Engineer: What is the target, and what is being designed against it?

Analyst: The target is GM2A, the GM2 activator protein, from the lancelet Branchiostoma; the sequence may be one domain of it. In vertebrates, this protein helps lysosomal enzymes break down the ganglioside GM2. The binder is a nanobody, a single antibody domain of 120 residues.

Target sequence: MILKTALFVAMVMVFTPASESHSFSDCGGSAIKVDFGSIRLPDPIVLRAGRQESIGVKASLKKDLPDRLKVKVKVEKKILWGYVTVPCVNELGSCTYDIACNTPIVSQLGIKCPVKAGDHNLNKVITIPNISIPSFLASGQYKLRAEVRSYYSGEMLGCGQAQLAIST

Engineer: This is the nanobody at the outset, numbered sequentially along the chain rather than by an antibody scheme.

Starting binder sequence: QVQLQESGGGLVQPGGSLRLSCTASESISSLFSMGWYRQISGKERELVARIFNQGGLTDYSDSVKGRFTITRDNTKNTVYLQMNSLKRGDTAVYYCNAYKVIEQKMYEIWGQGTQVTVSS

Co-folded model of the target and the binder:
């Protein structure tokens, strides 16, 4: 009885990681360094229209960002035997985005241009939009890779990877 | 538009096997995915199995893993569902499904359905 209980507790402590279904890593870039330990996301992310979700992240910039960026995103969904690339559909999924300081998302995130070298702290409550998503893409485990490049030079300024749990 | 035609439904005893076929009106290599959903009487339509154009990757619901196999034959524009070890709970209308992506729009295509009845 006592020995089996101790073994059970030990197994639970080993299998209770610091333990989120989300994970993050750096994949390079000359300028943007994300503090992955600072990332705040719901676990799982609940994609239900009208819900408000809190997000947060800290980053350090080694140099000023150019005023126009290309953000290339690859999204893959875990299925039984691997990952399927999620196509770009209505600007969601594996898309490339052209982001300039006058792009509405910049002001919506409270980002002030020019974005100067130094430390940055982003904290926002976002409202999940009413976007039709095919049911097979909604709930599951996803891999995401995002590359941030200068629009002008093509220089890779940052790169992040994530594994995320999403629910509807 | 893409049309899907199912065949192969019918009556089978518990423990039996059945193979469903779904033929597309255009090349299935142009589709993002094809698959099968089922509607058990009184319930919502649910996924059974799906095959993606990407690498022929497959996905199954937990309730059919190890009993059902989805395959495709590009030369016949056909997807098959081999159903083994059938149970009474597998009785449903089975619908062929496909997704196609054109210019960042995703189109959902359905067949008319075929009845599968597992009964002694």
């Amino acid at each position: 009885m006592i020995l089996k209980t101790a073994l059970f507790v030990a197994m639970v402590m080993v299998f209770t990681p610091a333990s989120e279904s989300h994970s993050f890593s750096d994949c390079g870039g000359s300028a943007i360094k994300v503090d992955f330990g600072s990332i705040r996301l719901p676990d799982p992310i609940v994609l239900r229209a009208g819900r408000q979700e809190s997000i947060g992240v800290k980053a350090s910039l080694k140099k000023d960002l150019p005023d126009r960026l290309k953000v290339k995103v690859k999204v893959e969904k875990k299925i039984l035997w691997g990952y399927v690339t999620v196509p770009c559909v209505n600007e969601l999924g594996s898309c490339t985005y052209d982001i300039a300081c006058n792009t509405p998302i910049v002001s919506q995130l409270g980002i002030k241009c020019p974005v100067k070298a130094g430390d940055h702290n982003l904290n926002k409550v976002i409202t999940i939009p009413n976007i039709s998503i095919p049911s097979f893409l909604a709930s599951g485990q996803y891999k995401l890779r995002a590359e941030v490049r200068s629009y002008y030079s093509g220089e890779m300024l940052g790169c992040g990877q994530a594994q995320l749990a999403i629910s509807t | 538009q893409v049309q899907l035609q199912e065949s192969g439904g019918g009556l089978v005893q518990p423990g039996g096997s059945l193979r469903l076929s779904c033929t597309a009106s255009e090349s299935i290599s142009s589709l993002f995915s094809m698959g099968w959903y089922r509607q058990i009487s009184g319930k919502e339509r649910e996924l059974v199995a799906r095959i993606f154009n990407q690498g022929g990757l497959t996905d199954y619901s937990d309730s059919v893993k190890g009993r059902f196999t989805i395959t495709r034959d590009n030369t016949k524009n056909t997807v098959y569902l081999q159903m083994n070890s059938l149970k009474r709970g597998d009785t449903a209308v089975y619908y062929c499904n496909a997704y196609k992506v054109i210019e960042q729009k995703m189109y959902e295509i359905w067949g008319q359905g075929t009845q599968v009845t597992v009964s002694s």

Engineer: Where does it sit on GM2A, and how firm is that knowledge?

Analyst: Every structure and every outcome discussed here is computed by a structure prediction model; no assay has measured any of it. In the model, the site combines strand residues I79, G82, Y83, V84 and T85 with loop residues W81, P87, C88, V89, N90, E91, P134, F136 and L137. Much of it is greasy, with exposed backbone along the strand and loop.

Engineer: And the binder's side of the interface?

Analyst: Three loops do most of the work. In CDR1, F32 lies against V84, P87 and F136 of the target. In CDR2, R50 and F52 both reach F136, F52 also covers I79 and V84, and the Q54 side chain hydrogen-bonds to the backbone of T85. In CDR3, Y99 covers P134 and F136, V101 meets P87, M106 sits among V89, P134 and F136, and Q104 bonds with N90 and E91.

Engineer: The first candidate carries two substitutions, T58F in CDR2 and Q104T in CDR3. What is at stake?

Analyst: T58 only grazes I79, L80 and W81. Q104 does more: it rests on C88, pairs backbone to backbone with N90, and its side chain hydrogen-bonds to the backbone of E91. Predicted binding is unchanged, so the parent sequence stays as it is. F58 now rests on W81, while T104 keeps the N90 pairing but loses the contacts with C88 and E91. A new aromatic contact may offset the lost ones, though the pair cannot be separated.

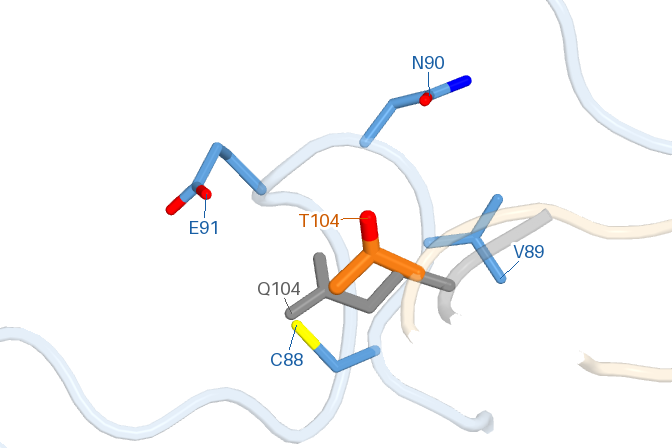
Q104T, with the old side chain in gray, the new one in orange and target residues C88, V89, N90 and E91 in blue. Here and below, any dashes link polar atoms that lie close in one sampled model; a bond that most other predictions lack is treated as absent in the text.

Engineer: Now G55N, in CDR2. Glycine has no side chain, so what does it do there?

Analyst: G55 makes no steady contact with the target. The calculation favors the substitution, with a plain predicted gain, and N55 is carried forward in the parent sequence. The N55 side chain hydrogen-bonds to the backbone of Y83. Nearby contacts also shift: F32 and M106 gain L137, L57 gains G82, and M106 gives up F136. The likely reason is that a polar side chain now meets a polar backbone group that glycine could not reach.

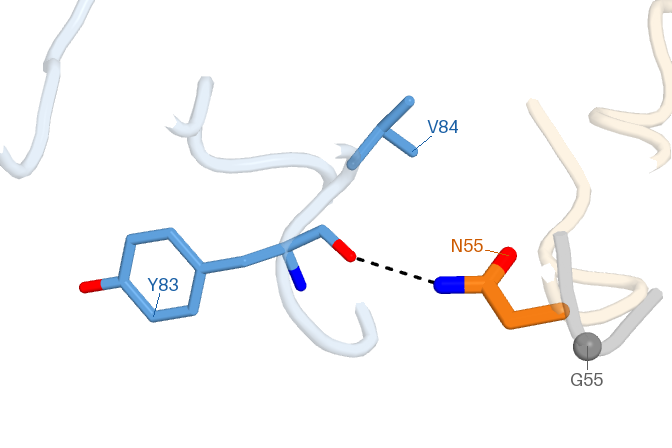
G55N beside target residues Y83 and V84.

Engineer: Next, Y99M and Q104Y, both in CDR3.

Analyst: Y99 covers P134 and F136. Q104 touches C88 and V89, pairs with the N90 backbone and bonds through its side chain to the backbone of E91. Predicted affinity is far lower, and the parent sequence is kept. M99 holds F136 but not P134, and Y104 loses V89 and the E91 bond. F32 and M106 also let go of L137, and V101 lets go of V89. Q104T lost that same E91 bond without a predicted penalty, so the missing bond alone is a poor explanation. Which substitution does the damage remains open.

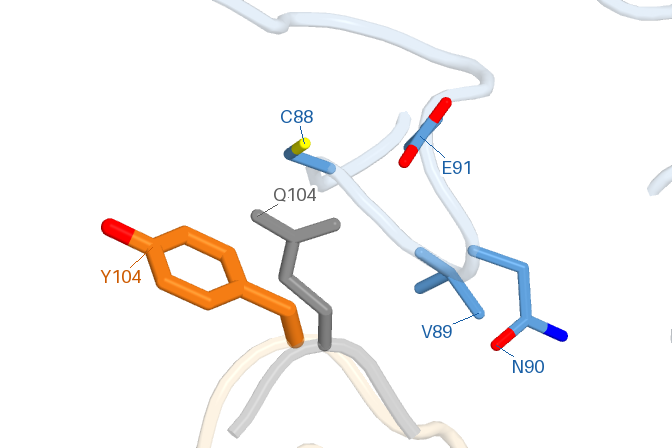
Q104Y beside target residues C88, V89, N90 and E91.

Engineer: What about K105R, one position along in CDR3?

Analyst: K105 makes only glancing contact with V89 and N90. Predicted binding is unchanged, and the parent sequence keeps its lysine. R105 grazes the same two residues. Both side chains are long and positively charged, so a small effect at the edge of the interface is unsurprising.

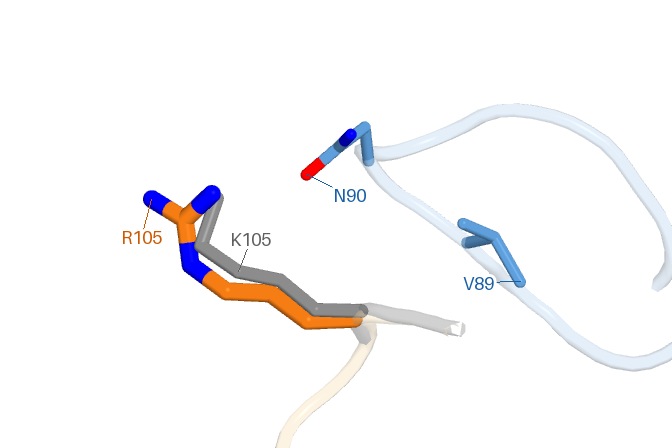
K105R beside target residues V89 and N90.

Engineer: Here is a pair across two loops: F32P in CDR1 and L57M in CDR2.

Analyst: F32 is central, touching V84, P87, F136 and L137. L57 lies against G82 and Y83. The result is a large predicted loss, so neither substitution is adopted. The model no longer places either new residue reliably on the target. Proline lacks the aromatic surface that F32 spreads over this greasy patch, which may well matter, but L57M came along with it and the blame cannot be assigned.

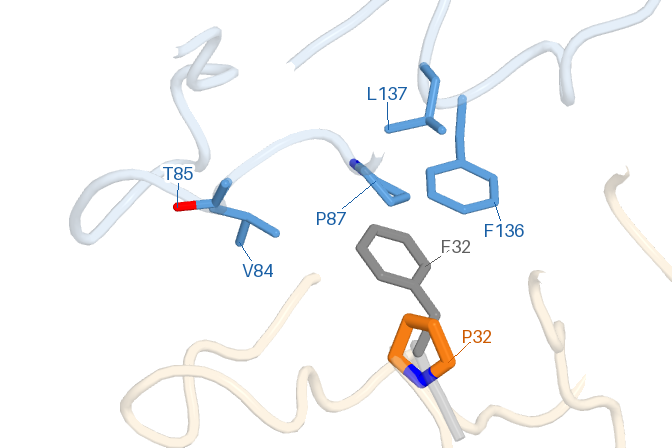
F32P laid onto the parent's pose, beside target residues V84, T85, P87, F136 and L137.

Engineer: F52Y adds one hydroxyl to a CDR2 phenylalanine. What does F52 touch?

Analyst: It covers I79, V84 and F136. The substitution leaves predicted binding unchanged, and F52 remains in the parent sequence. Y52 keeps I79 and V84 but loses F136, and F32 loses L137. Tyrosine is still a large aromatic residue, which probably explains the tolerance.

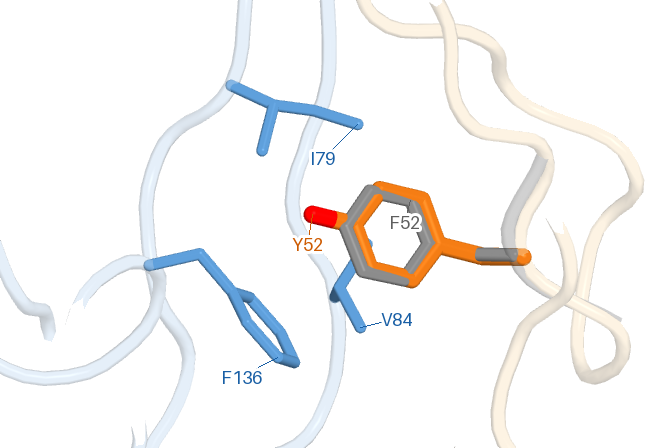
F52Y beside target residues I79, V84 and F136.

Engineer: The next candidate has S33P in CDR1 and Y99N in CDR3.

Analyst: S33 merely brushes F136, whereas Y99 covers both P134 and F136. This pair is strongly disfavored by the calculation, and the parent sequence stands. Neither new residue has a dependable position at the interface. Asparagine is smaller and more polar than tyrosine, a poor match for proline and phenylalanine, yet proline at 33 could also contribute.

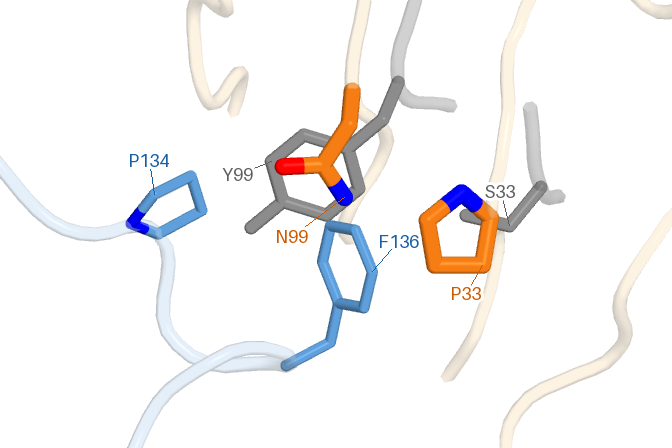
Y99N and S33P beside target residues P134 and F136.

Engineer: Then Y99E, on its own. What happens when that tyrosine becomes an acid?

Analyst: The tyrosine's contacts are again P134 and F136. Predicted affinity drops heavily, and Y99 is retained. The model finds no trustworthy placement for E99. With a single substitution the loss belongs to this position, and the likely reason is a charged side chain facing a greasy surface.

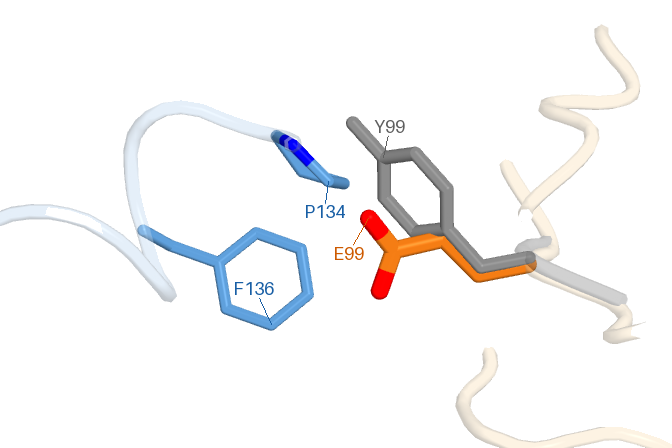
Y99E laid onto the parent's pose, beside target residues P134 and F136.

Engineer: Leucine is at least greasy. Y99L arrives together with N55A.

Analyst: So two known contacts are in play: Y99 on P134 and F136, and the N55 side chain's bond to the backbone of Y83. Predicted binding is greatly reduced, and both original residues stay. A55 makes no steady contact, L99 only skims F136, and the whole pose moves. F32, L57 and V101 each lose a contact as well. Alanine cannot make the hydrogen bond and leucine has no aromatic ring; either change, or both, could be responsible.

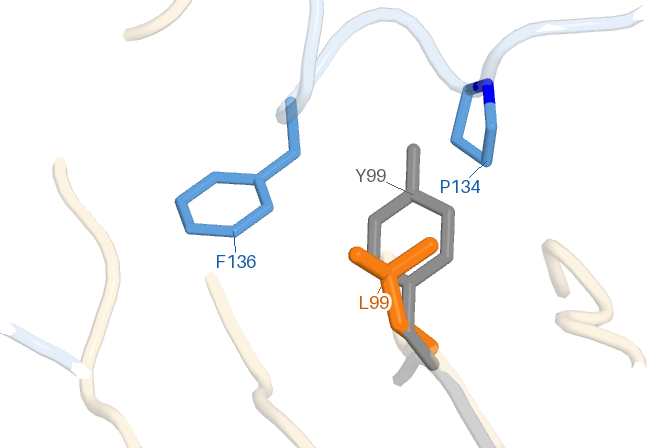
Y99L beside target residues P134 and F136.

Engineer: Two asparagines in CDR2 now: F52N and Q54N.

Analyst: F52 covers I79, V84 and F136. Q54 touches V84 and T85, and its side chain hydrogen-bonds to the T85 backbone. The outcome is a large predicted loss, and the parent sequence is unchanged. Neither asparagine is placed with confidence. Swapping an aromatic for a small polar residue plausibly hurts at 52, but the shorter side chain at 54 may add to it.

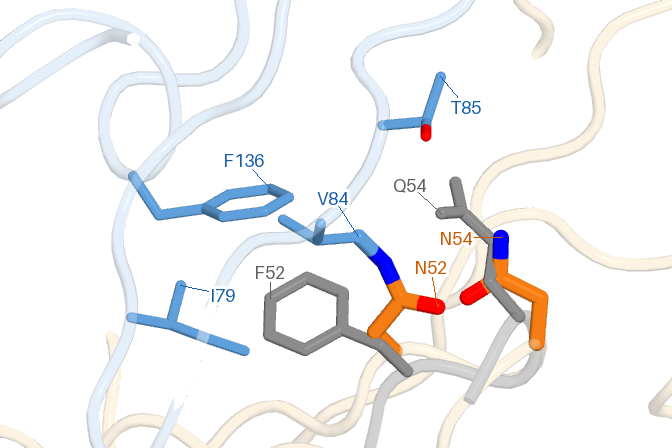
F52N and Q54N beside target residues I79, V84, T85 and F136.

Engineer: N55G restores the original glycine, and V101G comes with it.

Analyst: N55 supplies the bond to the Y83 backbone, and V101 fills space against P87 and V89. The calculation disfavors this candidate by a wide margin, so N55 and V101 both remain. Neither glycine has a reliable pose. Glycine at 55 was already present in the starting sequence, and its replacement brought only a plain predicted gain. The larger loss here therefore suggests that V101G contributes, perhaps because glycine has no side chain to cover P87.

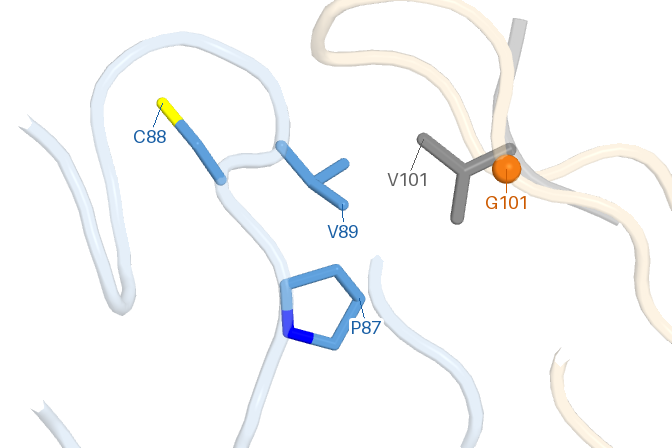
V101G laid onto the parent's pose, beside target residues P87, C88 and V89.

Engineer: R50F puts an aromatic next to F136. What does the arginine do now?

Analyst: R50 already rests on F136. Predicted affinity is lower, a plain loss rather than a drastic one, and R50 is kept. F50 still touches F136, while V101 loses V89 and M106 loses L137. The direct contact survives, so the contacts explain the result only in part.

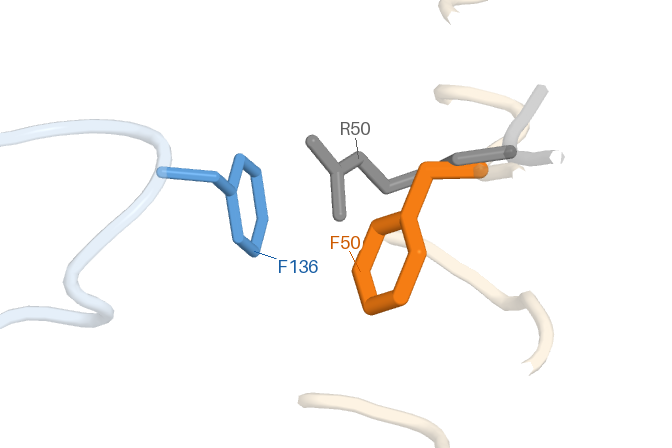
R50F beside target residue F136.

Engineer: The same arginine changes again, as R50G, this time with L57Y.

Analyst: R50 touches F136, and L57 touches G82 and Y83. There is a large predicted loss, and the parent sequence holds. G50 reaches nothing steadily, and Y57 moves to I79. F32 also loses L137, and Q104 loses its bond to the E91 backbone. Losing the whole side chain at 50 is a likely factor, but the effect of L57Y is not isolated.

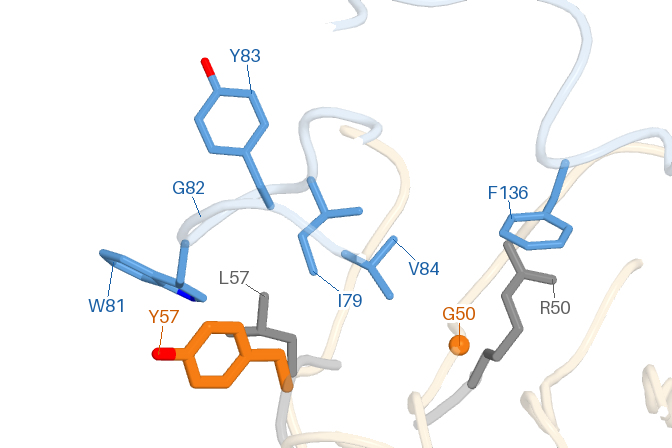
L57Y and R50G beside target residues I79, W81, G82, Y83, V84 and F136.

Engineer: Y99S, alone: a small polar residue in place of the tyrosine on P134 and F136.

Analyst: Predicted binding is reduced, though less severely than with glutamate, and Y99 stays. S99 has no steady contact, and F32 and M106 both lose L137. Serine is probably too small to cover the patch, but it brings no charge, which may be why it costs less than Y99E.

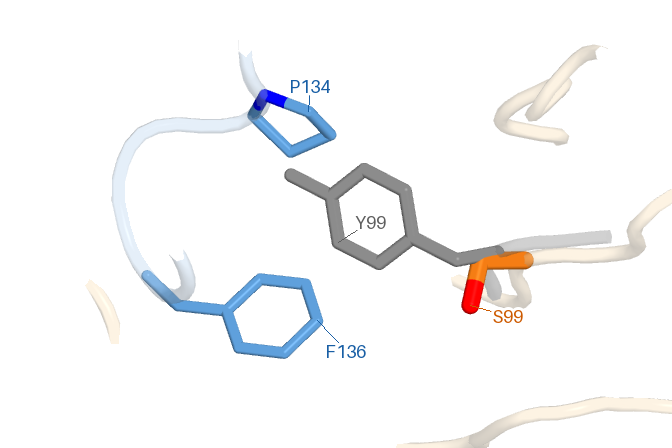
Y99S beside target residues P134 and F136.

Engineer: And F52T, also alone?

Analyst: F52 is the residue spread over I79, V84 and F136. Predicted affinity falls by a large margin, and F52 is retained. T52 has no confident placement. Set beside F52Y, this suggests that a large aromatic side chain is what counts at 52.

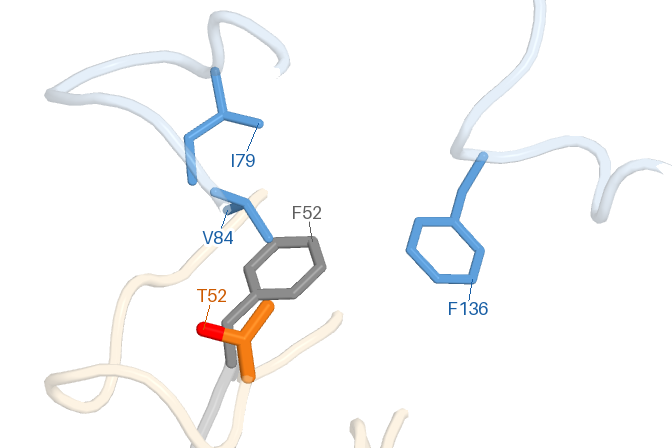
F52T beside target residues I79, V84 and F136.

Engineer: Another CDR2 pair: N53S and Q54E.

Analyst: N53 has no steady contact. Q54 touches V84 and T85, with its side chain bonded to the T85 backbone. Predicted binding is improved, a plain gain, and both substitutions enter the parent sequence. S53 still touches nothing steadily. E54 keeps the bond to the T85 backbone and adds one to T85 itself, while its packing on V84 fades. The extra hydrogen bond is a reasonable explanation, but N53S was never tested apart from it.

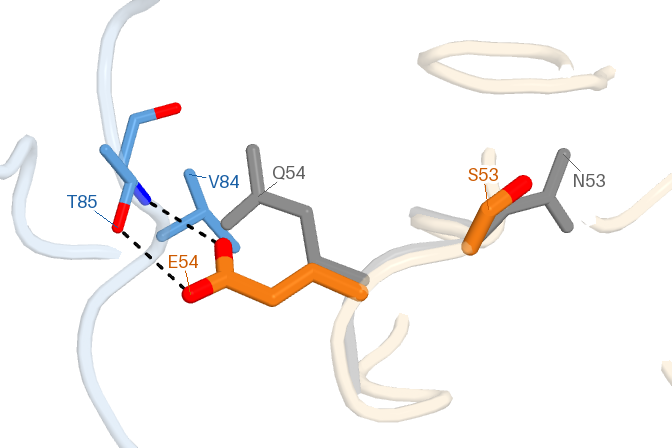
Q54E and N53S beside target residues V84 and T85.

Engineer: Which sequence stands as the overall best?

Analyst: This last one. It differs from the start by N53S, Q54E and G55N, and it has a plain predicted gain over that start. The predicted interface is only moderately confident, and whether it truly binds is unknown.

Final binder sequence: QVQLQESGGGLVQPGGSLRLSCTASESISSLFSMGWYRQISGKERELVARIFSENGLTDYSDSVKGRFTITRDNTKNTVYLQMNSLKRGDTAVYYCNAYKVIEQKMYEIWGQGTQVTVSS

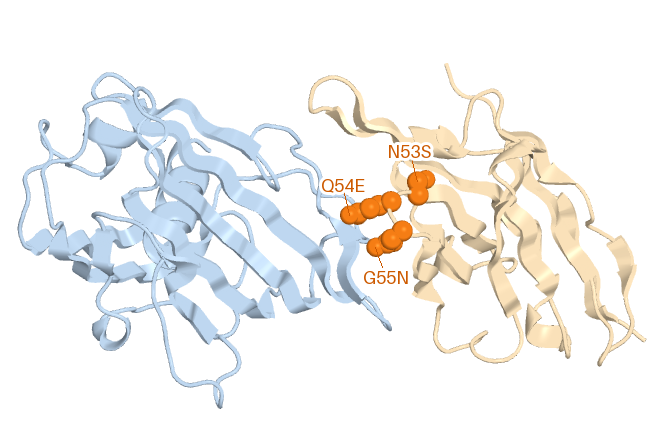
The whole final complex, with the target in pale blue, the binder in pale orange and the side chains that differ from the start as orange spheres.

Engineer: What does this target want from a binder, then?

Analyst: The predictions favor aromatic cover over the greasy patch, with polar side chains along the strand beside it. Position 99 is the clearest case: tyrosine on P134 and F136 outranks every replacement tried, and serine and glutamate each lose on their own. Position 52 wants a large aromatic, since tyrosine is tolerated and threonine is not.

Engineer: And the polar part?

Analyst: At 55, asparagine is favored over glycine, in line with its bond to the Y83 backbone. At 54, a side chain that can hydrogen-bond at T85 looks useful, with glutamate preferred in a candidate that also carried N53S. Arginine at 50 is favored over phenylalanine, for reasons the contacts don't fully show.

Engineer: Where should a designer stay cautious?

Analyst: F32 and V101 appear to matter for their greasy contacts, but each was changed only alongside another residue. The same doubt covers S33 and L57. Position 104 accepts threonine in one pair, while tyrosine there appears only in a losing pair; K105 tolerates arginine. What the predictions advise against is a charge at 99, or small or polar replacements for the aromatics at 99 and 52.